Researcher: The site on the bacterial protein YeaZ is a mostly helical surface where oily side chains lie among lysines and an arginine. How does a small helical binder cover the oily parts while accommodating those charges?

The target sequence is MKTAVDIVVITLTSPLHVGIYENNQRIKTFQTTEQTSEALPLLFRDILKEYQPARLFFARGPGSFMAIKITYIFLKTLSLTLQIPLLACDGFLFNEGNPIRAMRNLYFVKKEGVISTERFAHEYAQNFSLPEVLEESYFNHDNEPLYMLPAV

The starting binder is LSEEALEVIFELFEEFVEDVERMNRKIRERAEKAEDEEERERVREEERREMEEEERKLKRLVERLKKLLEQ

Here is the predicted structure of the unmutated complex.
């Protein structure tokens, strides 16, 4: 009998993070700088040996768009196969609302619920962290990757 | 969920990812070489087209997975 868990995935920048939650409490974490397409299958093979996924959660963007899209494809495939929910939110939940790098000096920013782009001379560190407590109310079923085009 | 079904899922995922990564690399190379606004706009348009193609490929992957699960 495998423990039923919820899984949270953040691939907005390197390193990626995967968190395992039981009763909304984080019980295990994984972190790697390996490419998302290689890392997710390897991590989930190990996770599925030990745990039974009940719900999947991820940061849908904005950020490293290709990594997010790859993550969405992987988790959506698992969601359909295992017949479990896939839930998402934007990435600002995982970095205390700080700017998320788009390219060079251009960043995604969130102000009053609106995501836009801004140029900064100052570099913002791209640090993301898994919450200690899973608060499902921040996530919903609008789980397609967040398309954000840079302002010209 | 059987271990055999999981391996099929991972194989389909890996195949799809190879295609997506190849297309992304081509777009990034063009974006890095863009020297004026006209070139940047062409790269943006190519990116939009690739996003649409990726969406179609994803839908096909999901349909293939559904058929495999029905067997």
């Amino acid at each position: 009998m495998k423990t039923a868990v919820d899984i949270v995935v953040i691939t907005l920048t390197s390193p990626l993070h995967v968190g395992i939650y039981e009763n909304n409490q984080r019980i295990k974490t994984f972190q790697t700088t390996e490419q998302t397409s290689e890392a997710l299958p390897l991590l989930f093979r190990d996770i599925l040996k030990e745990y039974q996924p009940a719900r999947l959660f991820f940061a849908r963007g904005p950020g490293s768009f290709m990594a997010i899209k790859i993550t969405y494809i992987f988790l959506k495939t698992l969601s359909l196969t295992l017949q479990i929910p896939l839930l998402a939110c934007d990435g600002f939940l995982f970095n205390e609302g700080n700017p998320i790098r788009a390219m060079r000096n251009l960043y995604f920013v969130k102000k009053e619920g609106v995501i836009s782009t801004e140029r900064f001379a100052h570099e913002y560190a791209q640090n993301f962290s898994l919450p200690e407590v899973l608060e499902e109310s921040y996530f919903n079923h609008d789980n397609e990757p967040l398309y954000m085009l840079p302002a010209v | 969920l059987s271990e055999e079904a999981l391996e099929v899922i991972f194989e389909l995922f890996e195949e799809f990812v190879e295609d997506v990564e190849r297309m992304n690399r081509k777009i990034r190379e063009r974006a890095e070489k863009a020297e004026d606004e006209e070139e940047r706009e062409r790269v943006r348009e190519e990116e939009r087209r690739e996003m649409e193609e990726e969406e179609r490929k994803l839908k096909r992957l999901v349909e293939r997975l559904k058929k495999l699960l029905e067997q």

Modeller: We can examine that through substitutions, comparing each step with the template, the best design so far. All structures and effects on binding here come from prediction, not measurement.

Researcher: The first step changes binder leucine 1 to phenylalanine, glutamate 37 to aspartate and leucine 61 to isoleucine. Leu1 rests on target Leu82, Glu37 has no steady contact, and Leu61 grazes target Thr77. Is this variant predicted to bind worse?

Modeller: Yes, worse. It has no reliable bound arrangement, and the three substitutions cannot be judged separately.

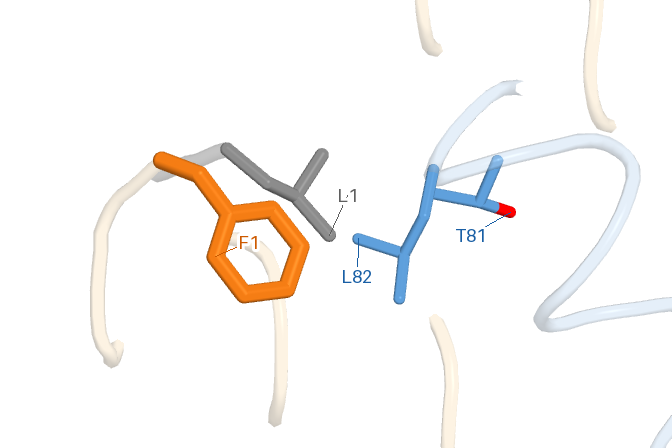
Binder leucine 1 to phenylalanine near target Thr81 and Leu82, with the old side chain gray, the new one orange and target residues blue. In every panel, a dashed line is a polar contact in that particular model; a bond that most other predictions lack is treated as absent in the text.

Researcher: Phe10, in the binder's first helix, lies against target Arg45 and Phe74. Up, down or flat: how does phenylalanine 10 to alanine affect predicted binding?

Modeller: Down, and the binder's placement becomes uncertain. A methyl group probably cannot fill the space the ring occupies.

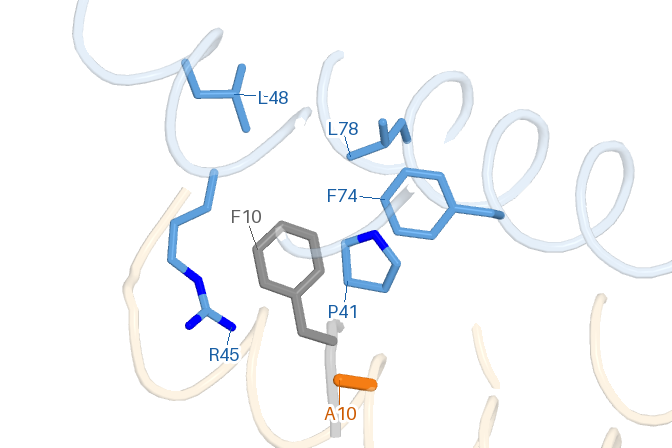
Binder phenylalanine 10 to alanine, with target Pro41, Arg45, Leu48, Phe74 and Leu78.

Researcher: Take leucine 1 to alanine, phenylalanine 10 to tyrosine and valine 62 to isoleucine. The originals touch target Leu82, the Arg45 and Phe74 pair, and Leu80, respectively. Is the modelled binder stickier?

Modeller: No, less sticky, with no dependable pose. Burying tyrosine's hydroxyl could be costly, but either other substitution could be responsible.

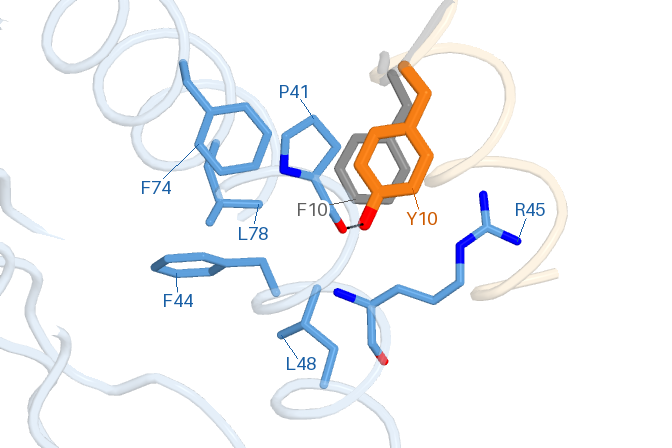
Binder phenylalanine 10 to tyrosine, with target Pro41, Phe44, Arg45, Leu48, Phe74 and Leu78.

Researcher: Arg48, in the binder's second helix, makes no lasting target contact. Would ordering arginine 48 to methionine give me a better binder?

Modeller: No, an equivalent one is predicted. Methionine finds no steady partner either, so the template stays.

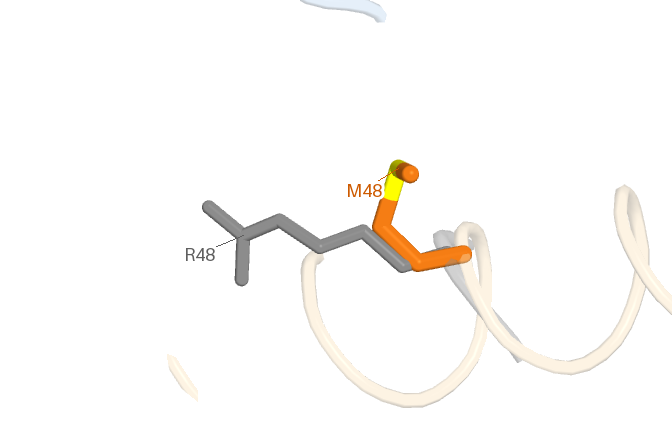
Binder arginine 48 to methionine, with the old binder laid onto the new pose and no target residue close enough to draw.

Researcher: Binder Arg44, on the same helix, also lacks a steady contact. Would arginine 44 to leucine disrupt binding?

Modeller: Yes, predicted binding is disrupted, and the pose becomes doubtful. The contacts do not explain why.

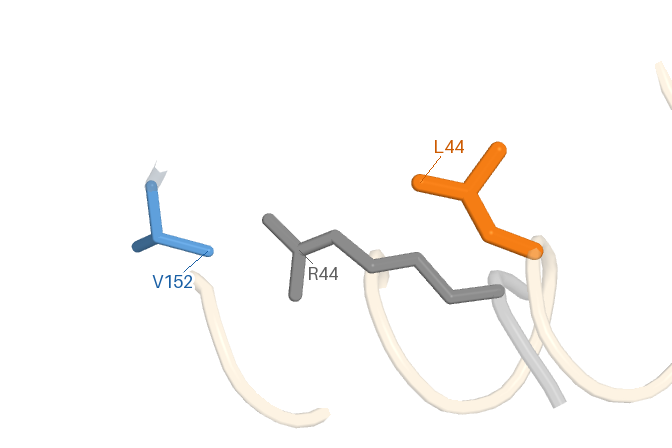
Binder arginine 44 to leucine near target Val152, with the variant laid onto the earlier pose.

Researcher: Binder Phe16 leans on target Ile73. Is phenylalanine 16 to glutamate an upgrade or a downgrade?

Modeller: A predicted downgrade, without a convincing pose. A carboxylate prefers water and is probably a poor partner for isoleucine's hydrocarbon.

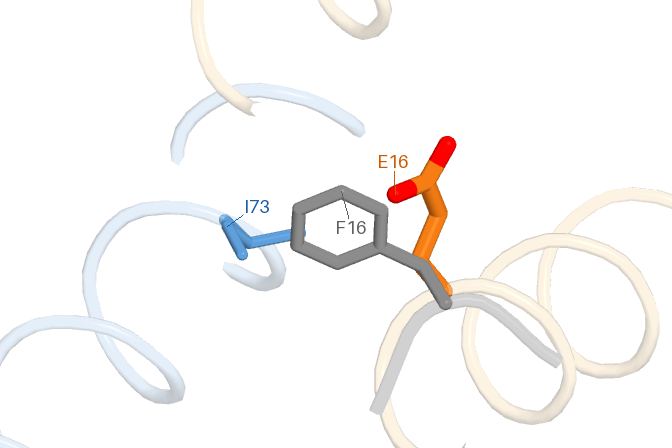
Binder phenylalanine 16 to glutamate beside target Ile73.

Researcher: Binder Phe13 sits among target Pro41, Ile70, Ile73 and Phe74. Is phenylalanine 13 to tyrosine going to bind worse?

Modeller: No, about equally in the prediction. Tyrosine keeps all those neighbours except Ile70, while binder Leu1 loses target Leu82. The retained ring seems sufficient, but the template is unchanged.

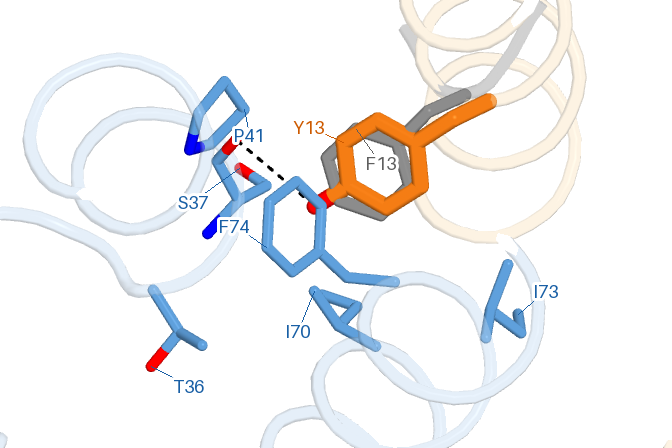
Binder phenylalanine 13 to tyrosine, with target Thr36, Ser37, Pro41, Ile70, Ile73 and Phe74.

Researcher: Binder Glu14 has no consistent target partner. Up, down or flat for glutamate 14 to aspartate?

Modeller: Flat, as computed. Aspartate has no partner either. Elsewhere, the salt bridge to target Lys69 passes from binder Glu54 to Glu47, and binder Glu55 meets target Tyr72, for no net benefit.

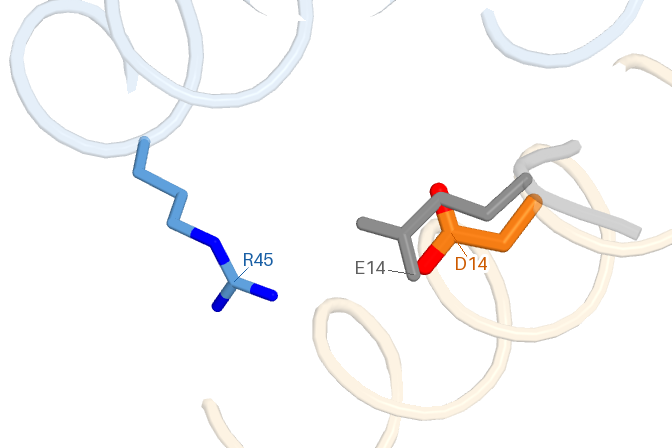
Binder glutamate 14 to aspartate near target Arg45.

Researcher: Asn24, further along the first helix, touches target Met66. Does asparagine 24 to tyrosine make the binder stickier?

Modeller: No, it is expected to be about equally sticky. The ring keeps Met66 and reaches target Phe65 and Ala151, so covering more surface is apparently not enough.

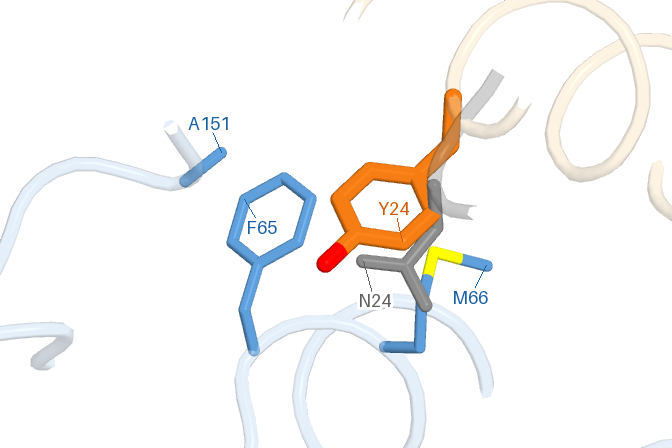
Binder asparagine 24 to tyrosine, with target Phe65, Met66 and Ala151.

Researcher: Back at binder Arg48, with no steady contact, would ordering arginine 48 to serine give me a better binder?

Modeller: No, the prediction is for an equivalent one. Serine also stays clear of the target. With methionine tolerated too, size and charge seem to matter little here.

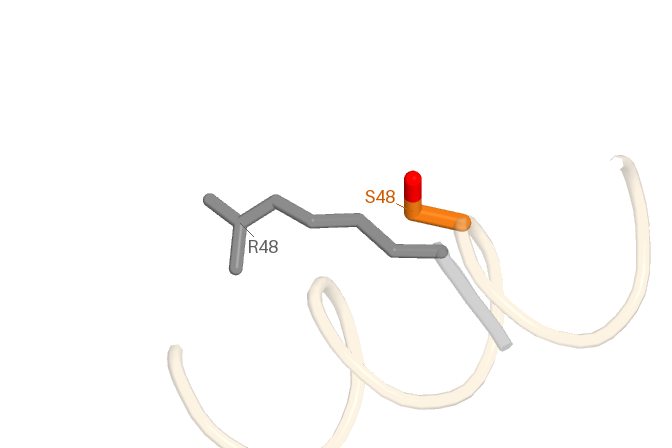
Binder arginine 48 to serine, with the old binder laid onto the new pose and no target residue within drawing range.

Researcher: Leu1, at the binder's tip, rests on target Leu82. Would leucine 1 to lysine alone disrupt binding?

Modeller: Yes, modelled binding is disrupted, leaving no trustworthy pose. A charged end plausibly suits that oily patch less than leucine does.

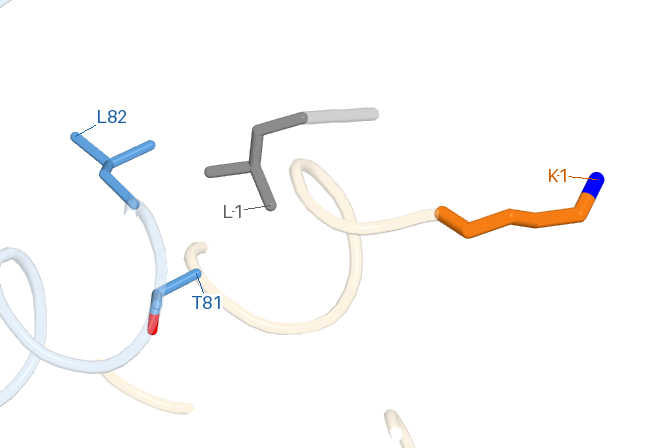
Binder leucine 1 to lysine near target Thr81 and Leu82, with the variant laid onto the earlier pose.

Researcher: Now combine glutamate 7 to tryptophan, valine 17 to glutamine and methionine 51 to valine. Glu7 forms a salt bridge with target Arg45, Val17 touches target Ser37 and Ile70, and Met51 touches target Phe65 and Tyr147. Upgrade or downgrade?

Modeller: A large predicted downgrade, with no credible placement. The step removes a charge pair, puts an amide by an oily residue and shortens a packing side chain. Any of these might contribute.

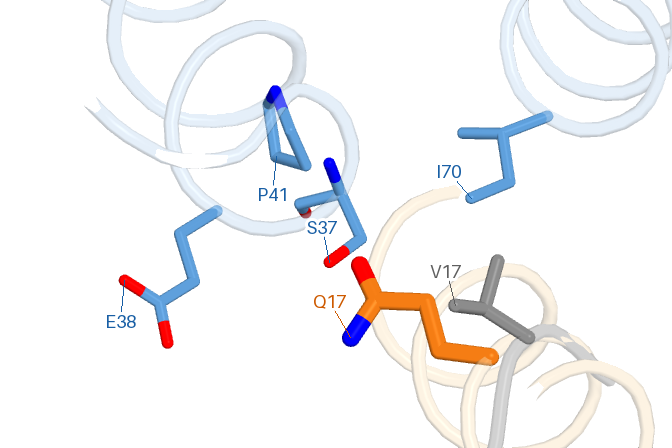
Binder valine 17 to glutamine, with target Ser37, Glu38, Pro41 and Ile70.

Researcher: Returning to binder Asn24, against target Met66, is asparagine 24 to histidine going to bind worse?

Modeller: No, it is predicted to bind far better, and it becomes the template. His24 fits against target Phe65, Met66 and Lys69. Binder Glu14 now touches target Pro41 and forms a salt bridge with Arg45, and binder Glu21 meets target Ile70. Since tyrosine gives no gain, I infer that the compact polar ring fits in a way that seats the whole helix better.

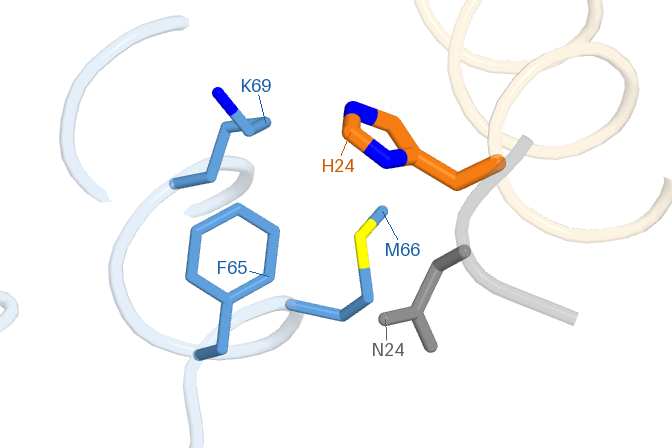
Binder asparagine 24 to histidine, with target Phe65, Met66 and Lys69.

Researcher: In this template, binder Leu6 contacts target Leu48. Up, down or flat for leucine 6 to phenylalanine?

Modeller: Predicted binding goes down. Phe6 still touches Leu48, but binder Phe10 loses target Phe44, and Glu14 loses both Pro41 and its Arg45 salt bridge. In this setting, the added bulk may shift the helix.

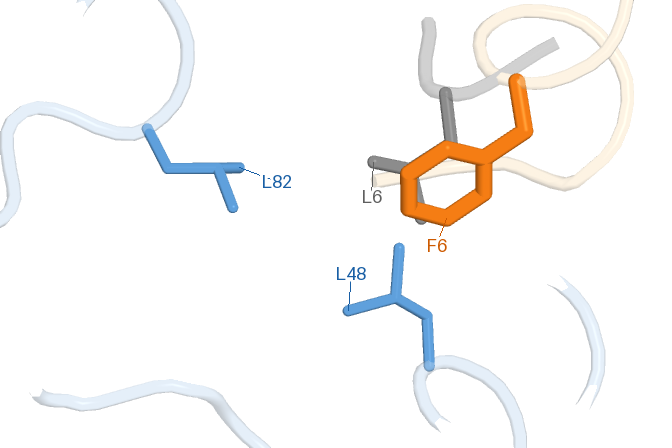
Binder leucine 6 to phenylalanine, with target Leu48 and Leu82.

Researcher: Binder Phe16 still lies on target Ile73. Does phenylalanine 16 to tryptophan make it stickier?

Modeller: No, much less sticky in the prediction. Tryptophan holds no steady contact, and binder Glu14 again parts from target Pro41 and Arg45. Together with glutamate, this suggests the position needs both nonpolar character and the right size.

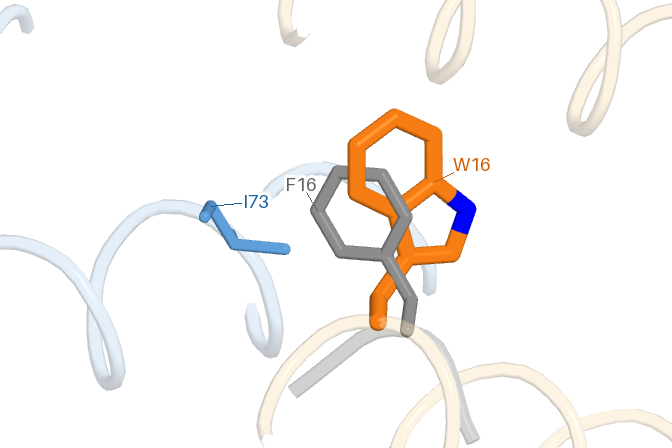
Binder phenylalanine 16 to tryptophan beside target Ile73.

Researcher: Binder Glu21 hydrogen-bonds to target Ser37 and lies against Ile70. Would ordering glutamate 21 to glutamine give me a better binder?

Modeller: Yes, a better one is predicted, and it is the new template. Gln21 only brushes target Ser37, Met66 and Ile70, so contacts do not explain the gain. A neutral amide may cost less than a charge beside those oily residues.

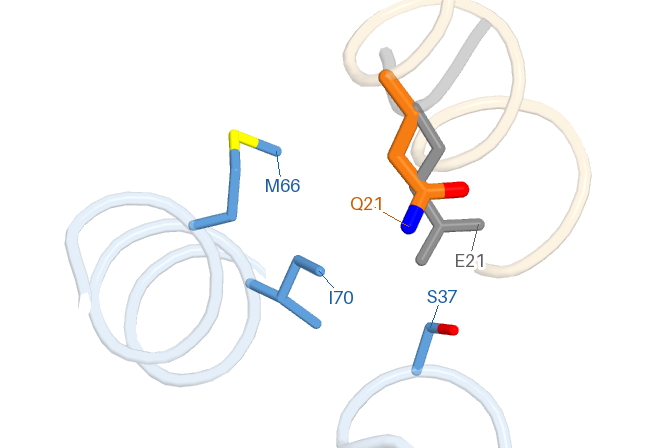
Binder glutamate 21 to glutamine, with target Ser37, Met66 and Ile70.

Researcher: Consider leucine 1 to isoleucine, leucine 6 to phenylalanine and leucine 58 to histidine. Those leucines touch target Leu82, Leu48 and Lys76, respectively. Would the combination disrupt binding?

Modeller: No, it enhances predicted binding, and all three carry forward. Ile1 keeps Leu82, and Phe6 spans Leu48 and Leu82. His58, on the second helix, lies against target Ile73 and Lys76 and hydrogen-bonds to Thr77. Binder Phe10 gains target Leu48, while Glu7 loses its packing against Arg45, though not its salt bridge, and Met51 leaves target Tyr147. The new hydrogen bond may help, but no single substitution can be credited. Phe6 is unfavorable as a lone change, so its effect may depend on its surroundings.

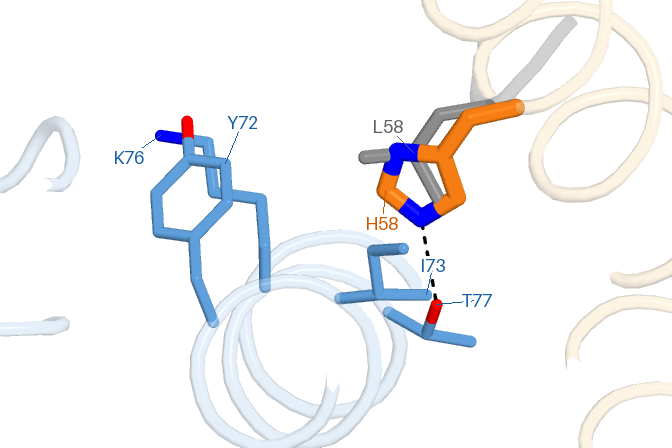
Binder leucine 58 to histidine, with target Tyr72, Ile73, Lys76 and Thr77.

Researcher: Which design is best overall?

Modeller: That one, which carries Ile1, Phe6, Gln21, His24 and His58. It is predicted to bind far better than the start, with a confidently modelled interface.

Its sequence is ISEEAFEVIFELFEEFVEDVQRMHRKIRERAEKAEDEEERERVREEERREMEEEERKHKRLVERLKKLLEQ

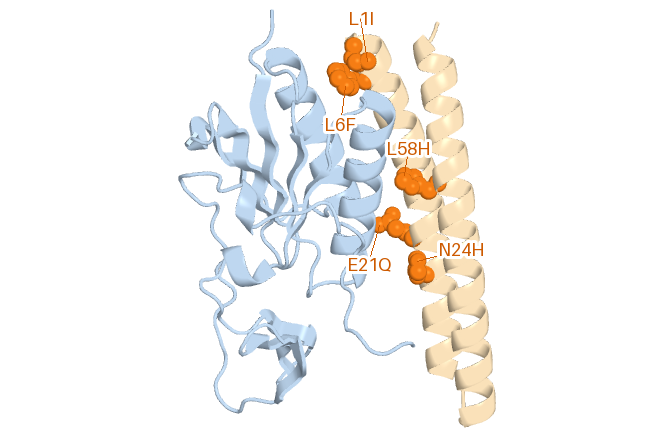
The whole final complex, with the target pale blue, the binder pale orange and side chains that differ from the start as orange spheres.

Researcher: So what does this target want from a binder?

Modeller: The predictions favor a nonpolar stripe along the first helix. Binder Phe10 covers target Pro41, Phe44, Arg45, Leu48 and Phe74. Position 13 takes phenylalanine or tyrosine, and Phe16 suits target Ile73. Binder Ile1, Phe6, Ile9, Val17 and, on the second helix, Val62 extend the oily cover.

Around it, the favored design pairs binder Glu7 and Glu14 with target Arg45, and binder Glu54 with target Lys69. It has a neutral amide at 21 and histidine at 58 beside target Thr77. Histidine at 24, against target Phe65, Met66 and Lys69, gives the largest predicted gain.

The predictions argue against lysine at binder position 1, alanine at 10, glutamate or tryptophan at 16, leucine at 44, and phenylalanine at 6 on its own. They favor side chains matched in size and polarity to their patch of target, since extra bulk alone does not reliably help.